# Shaping a nanobody against a PilZ domain

An exposed methionine sits among the valines on a β-sheet of the target, a PilZ domain-containing protein from Oxalobacteraceae. Beside it runs a loop carrying an aspartate and two prolines.

Target sequence: MLVDQRSGARKIVRSKAVVVMDGLPPAQGRTLDISATGLSLTFDHKLGTGDIGMVSFELFVEGKAQVLTCRSRVNYCIFSGDHFKIGFQFMNPDMATMATINKFLR

Starting nanobody: QLQLVESGGGLVQAGGSLRLSCTASGSAFGMGWFRQGPGKEREFVAYIFIKGDNPYYADSVKGRFTISRDNAKNTLYLQMNSLKSEDTAVYYCAAMISLFNFEFVWGKGTRVTVSS

This is the structural model for those sequences.
Amino acid sequence: MLVDQRSGARKIVRSKAVVVMDGLPPAQGRTLDISATGLSLTFDHKLGTGDIGMVSFELFVEGKAQVLTCRSRVNYCIFSGDHFKIGFQFMNPDMATMATINKFLR
Amino acid sequence: QLQLVESGGGLVQAGGSLRLSCTASGSAFGMGWFRQGPGKEREFVAYIFIKGDNPYYADSVKGRFTISRDNAKNTLYLQMNSLKSEDTAVYYCAAMISLFNFEFVWGKGTRVTVSS
């Protein structure tokens, strides 16, 4: 799929997320999958490729729910019926965040 | 229960400045400001995640308003500069207490009136 150019292992994750972008109030999305470099989710608002924002989401790691917040860039936004599928690339996540994501991906 | 107490509202001339404060009694995932002008629906002003340093703004206030936090005092600030009559509103502090239910706790609001 030409719009999905991510590489590496991806794991399905189904949880609620919050997206914060300039010009929009905080808005809810639902996660689809995650990799070491990014996260995809469904969302009710169109976003532009290259837009930068914050995405907060939950992973269940080592028997605990952990909420992570990552500065992210929109890689793609695809209209799919009555919502958008958004792919985000994480931007310079800190070491603790990456460690948590990598534990989830194992 | 999380409690939010706003302060700093008042009457100010156009072009002037005000600083709003909101003290929270506990933790939240993020905090922000919303406002409701006369005859209008409540609208987003600014937001900041607790674990992130990057603020987010509505287009109408970007460049004029600055949101910030003092984590030691659990206090959220909104510095409002270059105020316009269109900024007249009740300003509400909001704190996100649940990511999954998309739930906010709201303060009682503080009134800002900008005279022209």

That methionine is target M54, the valines include V18 and V20, and the loop spans M21 to P26. Numbering is sequential along each chain and follows no antibody scheme. Every structure and binding effect described here is predicted by computation, not measured. Each trial mutates the incumbent, the best design so far, which stays in place unless a variant outperforms it.

## The binder's loops and the target's sheet

Problem 1. What does G30→A do in the binder's CDR1?

Solution. It is predicted to weaken binding. G30 has no stable target contact, and the variant cannot be placed reliably, so contacts offer no explanation.

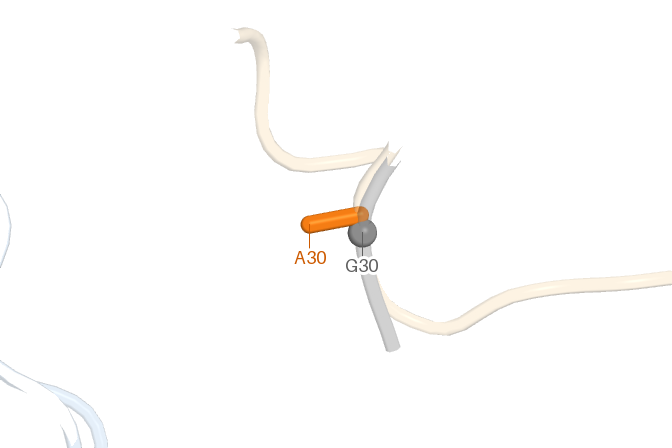
G30→A, with the old side chain gray and the new one orange; target residues, blue in other close-ups, are too distant to appear. In every panel, a dashed line is a polar contact in that particular model; the text follows the consensus of the predictions, so the two can differ.

Problem 2. How do G52→E and N54→D in CDR2 fare with F102→K in CDR3?

Solution. The variant underperforms in silico and has no dependable pose. Binder G52 and N54 make little or no contact, but F102 lies against target V18, P26, A27 and Q28. A charge may suit that largely nonpolar patch poorly, though no mutation is isolated.

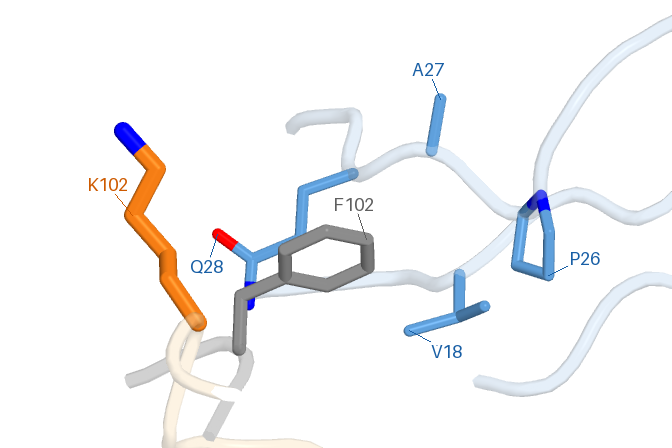
F102→K beside target V18, P26, A27 and Q28.

Problem 3. What follows from Y56→T, on the strand leaving CDR2?

Solution. The modelled interface improves, and Y56→T is carried forward. The tyrosine touches target V20, M21, D22, G53 and M54 and hydrogen-bonds to the M54 backbone; threonine keeps only V20. Binder N54 now settles against target M54, so the smaller side chain may let its neighbours fit better.

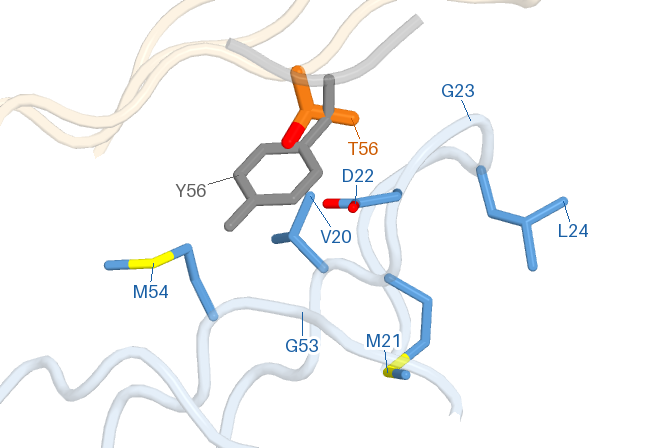
Y56→T with target V20, M21, D22, G53 and M54.

Problem 4. What happens when CDR3 takes M96→R, L99→I and F102→D?

Solution. These mutations are expected to reduce affinity sharply. All three original side chains meet target V18, and the variant finds no reliable placement. Burying two charges near that valine is a plausible cost.

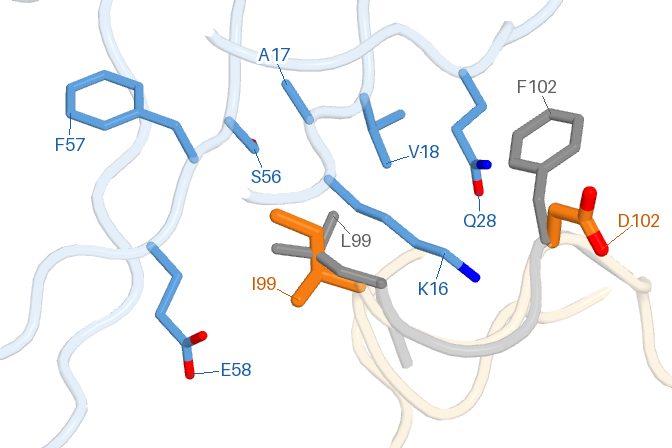
L99→I and F102→D near target V18, Q28, S56 and F57.

## CDR2 and the surface around target V20

Problem 5. How does the binder respond to F49→K with T56→A?

Solution. The modelled interaction gets weaker, and the pose shifts. Binder F49 covers target V18, V20, M54, S56 and T69, whereas lysine retains V20 and forms a salt bridge with D22. Binder position 56 moves from target V20 to G23 and L24. The new charge pair apparently cannot repay the lost packing.

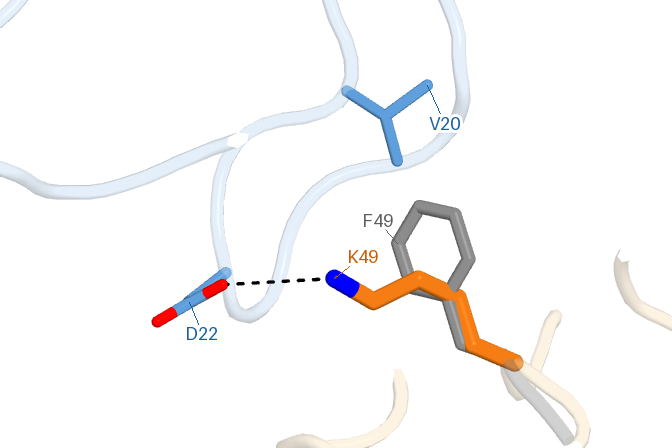
F49→K with target V20 and D22, the old binder laid onto the new pose.

Problem 6. What comes of combining Y47→T, G52→V and N54→Y?

Solution. The combination is predicted to strengthen binding and becomes the incumbent. Binder T47 keeps target P26 but gives up V20, while V52 reaches target M54 and T69, where glycine has no lasting contact. Binder Y54 keeps target M54 and adds V20, G53 and a hydrogen bond to the I52 backbone. More nonpolar cover around the methionine may help, but no single mutation can take the credit.

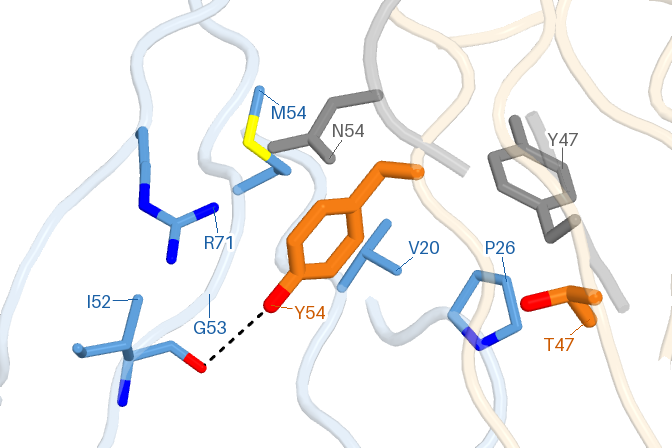
N54→Y and Y47→T among target V20, P26, I52, G53 and M54.

## CDR3 and CDR2 across the target's strands

Problem 7. What is the effect of L99→I, F100→S and E103→D?

Solution. Predicted binding is about unchanged. Binder F100 spreads over target K16, A17, S56, F57, E58 and V67, whereas serine only grazes K16 and Q28. Binder I99 extends beyond leucine's partners, target V18 and S56, into the vacated area, which may compensate. Position 103 makes no steady contact either way.

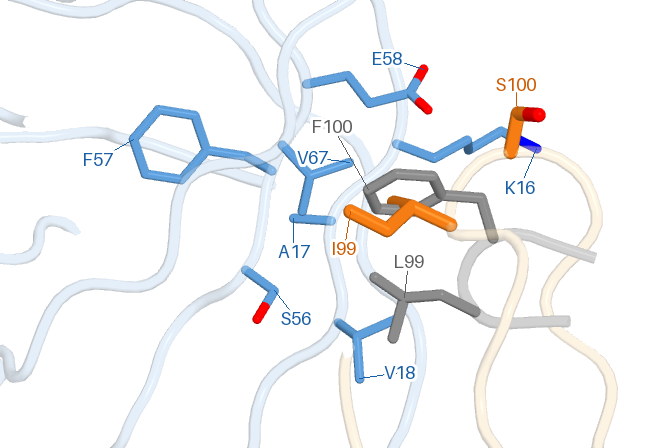
L99→I and F100→S with target K16, V18, S56, F57 and E58.

Problem 8. How do F49→R, V52→I and F102→L compare with the incumbent?

Solution. They underperform badly in silico, leaving no trustworthy pose. In the incumbent, F49 meets target V20, V52 meets M54 and T69, and F102 covers the patch around V18 and P26. Removing two rings while adding a charge may strip away too much hydrophobic packing.

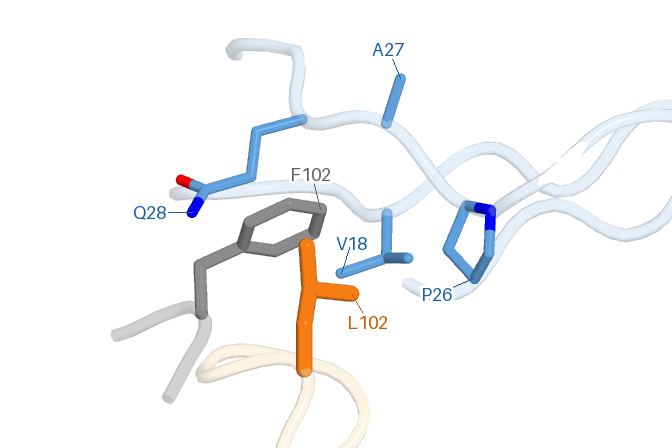
F102→L beside target V18, P26, A27 and Q28.

Problem 9. What does pairing T56→K with F100→V do?

Solution. The modelled interface deteriorates greatly. Lysine keeps threonine's contacts and adds target G53, a salt bridge to D22 and a hydrogen bond to the I52 backbone, while binder Y54 loses its own bond there. V100 makes a backbone hydrogen bond to target K16 but lacks the ring's broad packing. New polar bonds may not cover the cost of removing water from a charge.

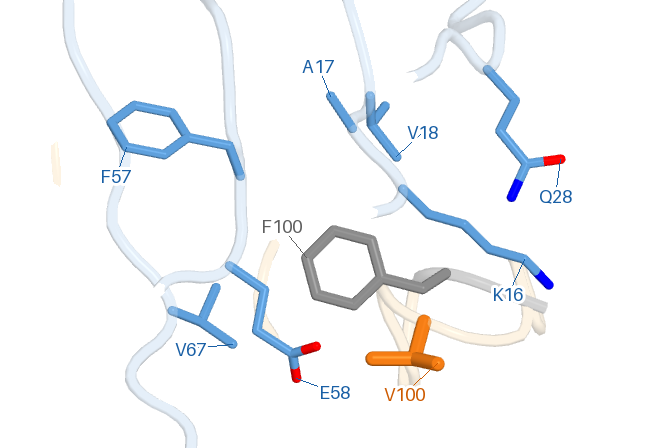
F100→V near target K16, A17, F57, E58 and V67.

Problem 10. Does predicted binding change with A28→T in CDR1 and L99→I?

Solution. The pair is expected to reduce affinity. Binder position 28 has no steady contact before or after, and I99 touches target V18 and S56 just as leucine does. The contacts leave this result unexplained.

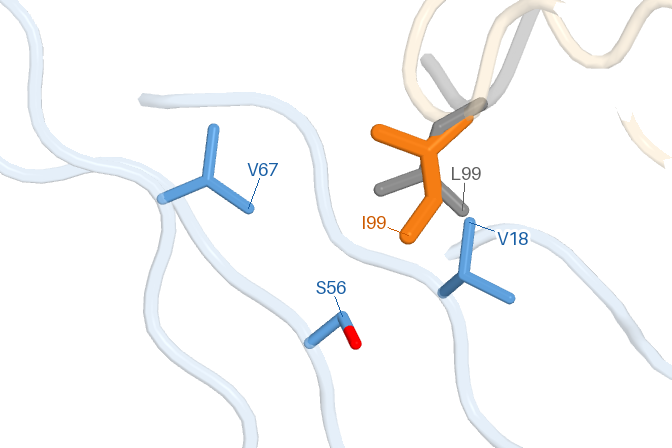
L99→I with target V18, S56 and V67.

Problem 11. What if T56→Y accompanies L99→I and F100→S?

Solution. The modelled interaction weakens. Y56 regains target G53 and M54 and the backbone hydrogen bond, but binder Y54 loses its hold on target I52 and G53. I99 adds target A17 and V67, and S100 trades broad packing for a hydrogen bond to E58. Since trial 7 tolerates both CDR3 mutations, competition between the two tyrosines is a reasonable guess.

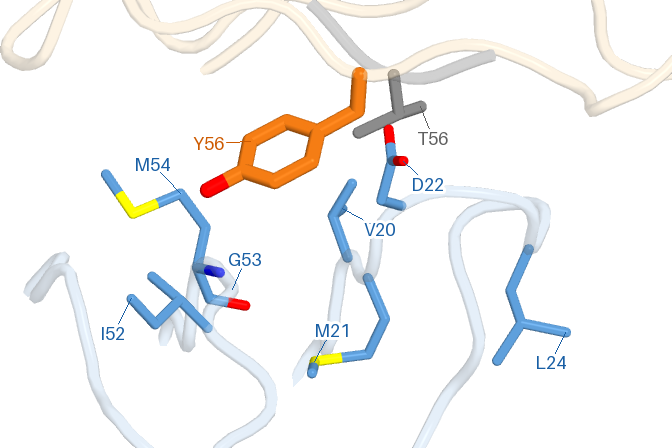
T56→Y among target V20, D22, I52, G53 and M54.

Problem 12. How does L99→I fare alongside F100→W?

Solution. Together they are predicted to weaken binding. I99 keeps target V18 and S56. Tryptophan rests only against target K16 and E58, and its backbone hydrogen bond goes to K16 instead of Q28. The larger ring may fit this surface less closely than phenylalanine, although L99→I could share the blame.

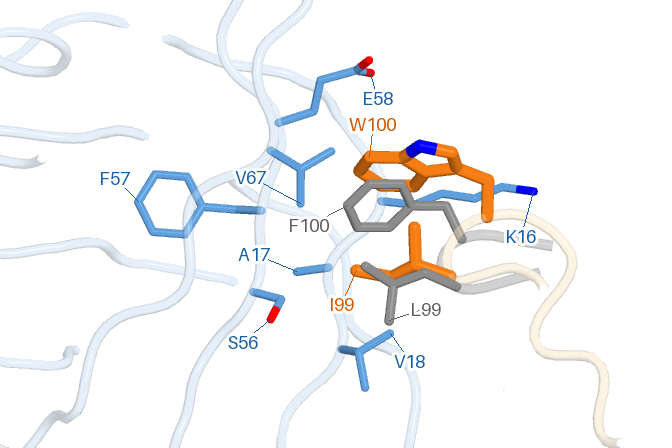
F100→W and L99→I near target K16, V18, S56 and E58.

Problem 13. What results from Y54→F with F100→V?

Solution. The variant roughly matches the incumbent in silico. Without the hydroxyl, binder F54 loses the hydrogen bond but lies against target I52, G53, M54 and R71. V100 merely brushes the target. Neither that bond nor the F100 ring appears indispensable, which casts suspicion on T56→K in trial 9.

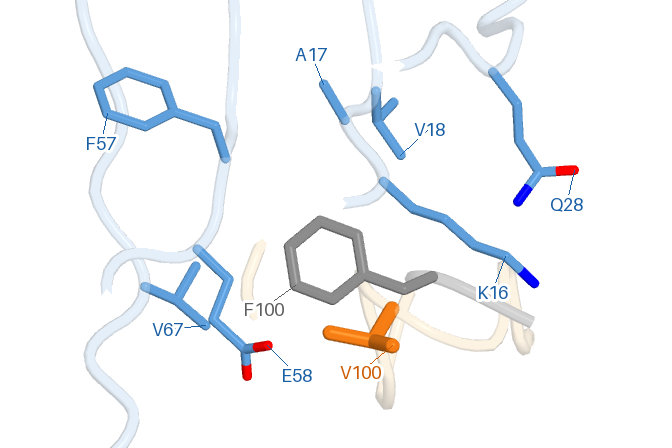
F100→V with target K16, Q28, F57 and E58.

## The edge near target G53

Problem 14. What do T47→I, Y54→N and L99→N do together?

Solution. Expected affinity stays about level, though the pose shifts. I47 only skims target V20 and P26, binder N54 retains just target M54, and N99 leaves V18 and S56. New contacts from binder F29 to target V67, and from binder F34 and F44 to target P26, may offset the losses.

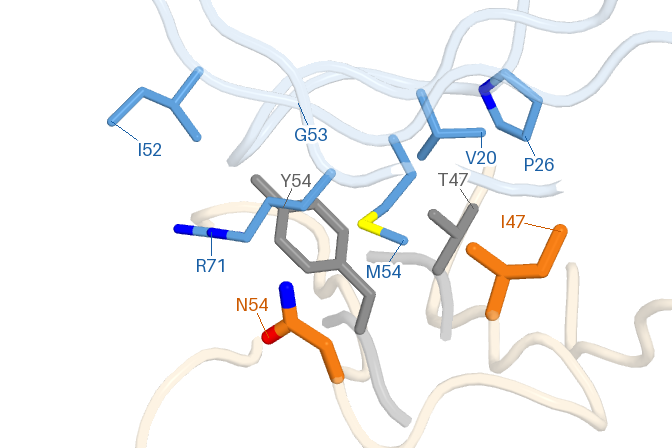
Y54→N and T47→I near target V20, P26, G53 and M54.

Problem 15. How does the design respond to Y54→L with N101→G?

Solution. The pair is expected to enhance affinity, and both mutations join the incumbent. Leucine keeps only target G53 of tyrosine's partners, and glycine gives up a faint contact with target K16. Meanwhile binder F49 gains target P26 and M54, and binder K51 gains T69. A smaller side chain or a more flexible CDR3 may let these residues settle, but the two effects cannot be separated.

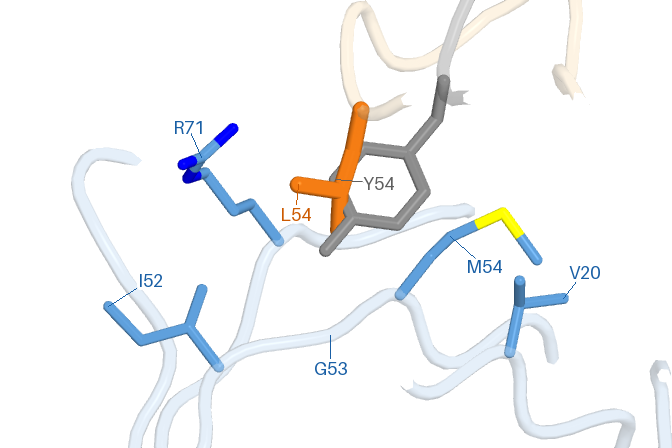
Y54→L among target V20, I52, G53, M54 and R71.

## The patch at target V18 and P26

Problem 16. What happens with M96→K and L99→I?

Solution. The variant underperforms by a wide margin in silico, and its placement is uncertain. Binder M96 sits lightly by target V18 and P26, and L99 meets V18 and S56. L99→I appears in milder outcomes too, so a charge beside this nonpolar patch is the likelier cause.

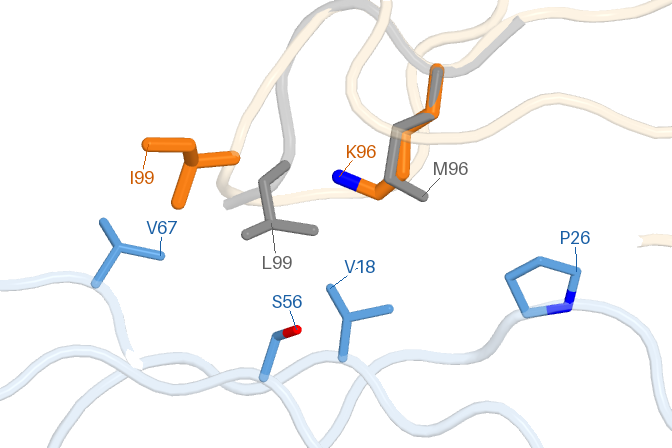
L99→I and M96→K near target V18, P26, S56 and V67, the variant laid onto the earlier design's pose.

Problem 17. What about M96→K with F102→D?

Solution. The modelled interaction gets much weaker. Both new side chains only graze target Q28, abandoning V18 and P26, and binder F49 loses target P26 and M54. Charged groups probably prefer water to this hydrophobic surface.

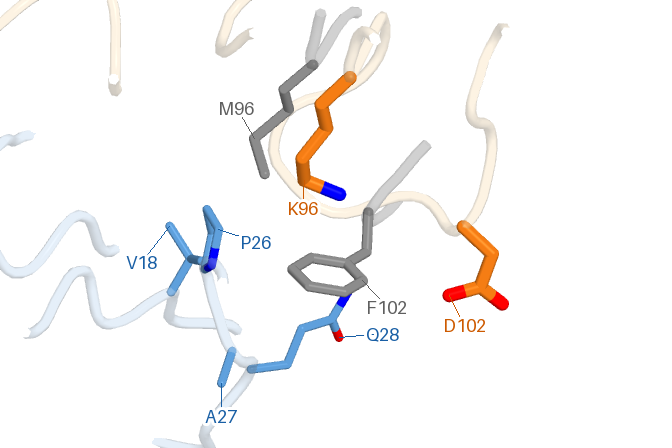
F102→D and M96→K with target V18, P26, A27 and Q28.

## The whole interface

The best design comes from trial 15 and carries Y47→T, G52→V, N54→L, Y56→T and N101→G. It far outperforms the starting nanobody in silico, with moderate confidence in its predicted interface.

Final sequence: QLQLVESGGGLVQAGGSLRLSCTASGSAFGMGWFRQGPGKEREFVATIFIKVDLPTYADSVKGRFTISRDNAKNTLYLQMNSLKSEDTAVYYCAAMISLFGFEFVWGKGTRVTVSS

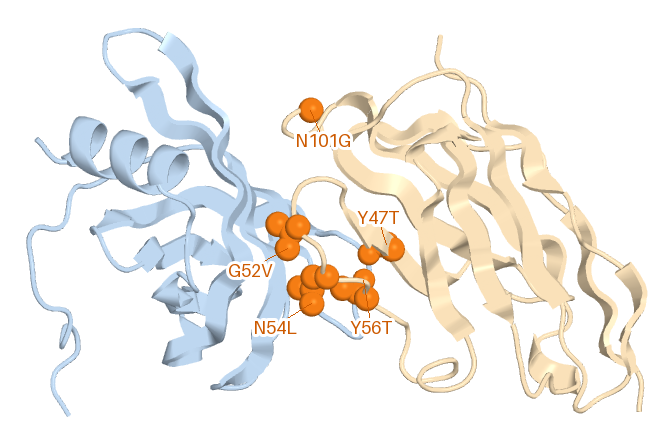
The final complex, target pale blue and binder pale orange, with side chains that differ from the start as orange spheres.

The predictions favor a largely nonpolar binder face. Aromatic F49 covers target V20, P26 and M54, and F102 covers V18 and P26 to Q28. Binder V52 adds cover at target M54 and T69, while L99 and F100 occupy the strands around target S56, with some tolerance for substitution. The target's loop is held by binder F44, the backbone of Y57 and a salt bridge from K62 to target D22.

They also favor compact threonine over tyrosine at binder position 56. Threonine at 47, leucine at 54 and glycine at 101 are supported only in combination with other mutations. Avoid charges at binder positions 49, 56, 96 and 102: every variant carrying one, always alongside other mutations, is predicted to bind more weakly, even when it gains a salt bridge.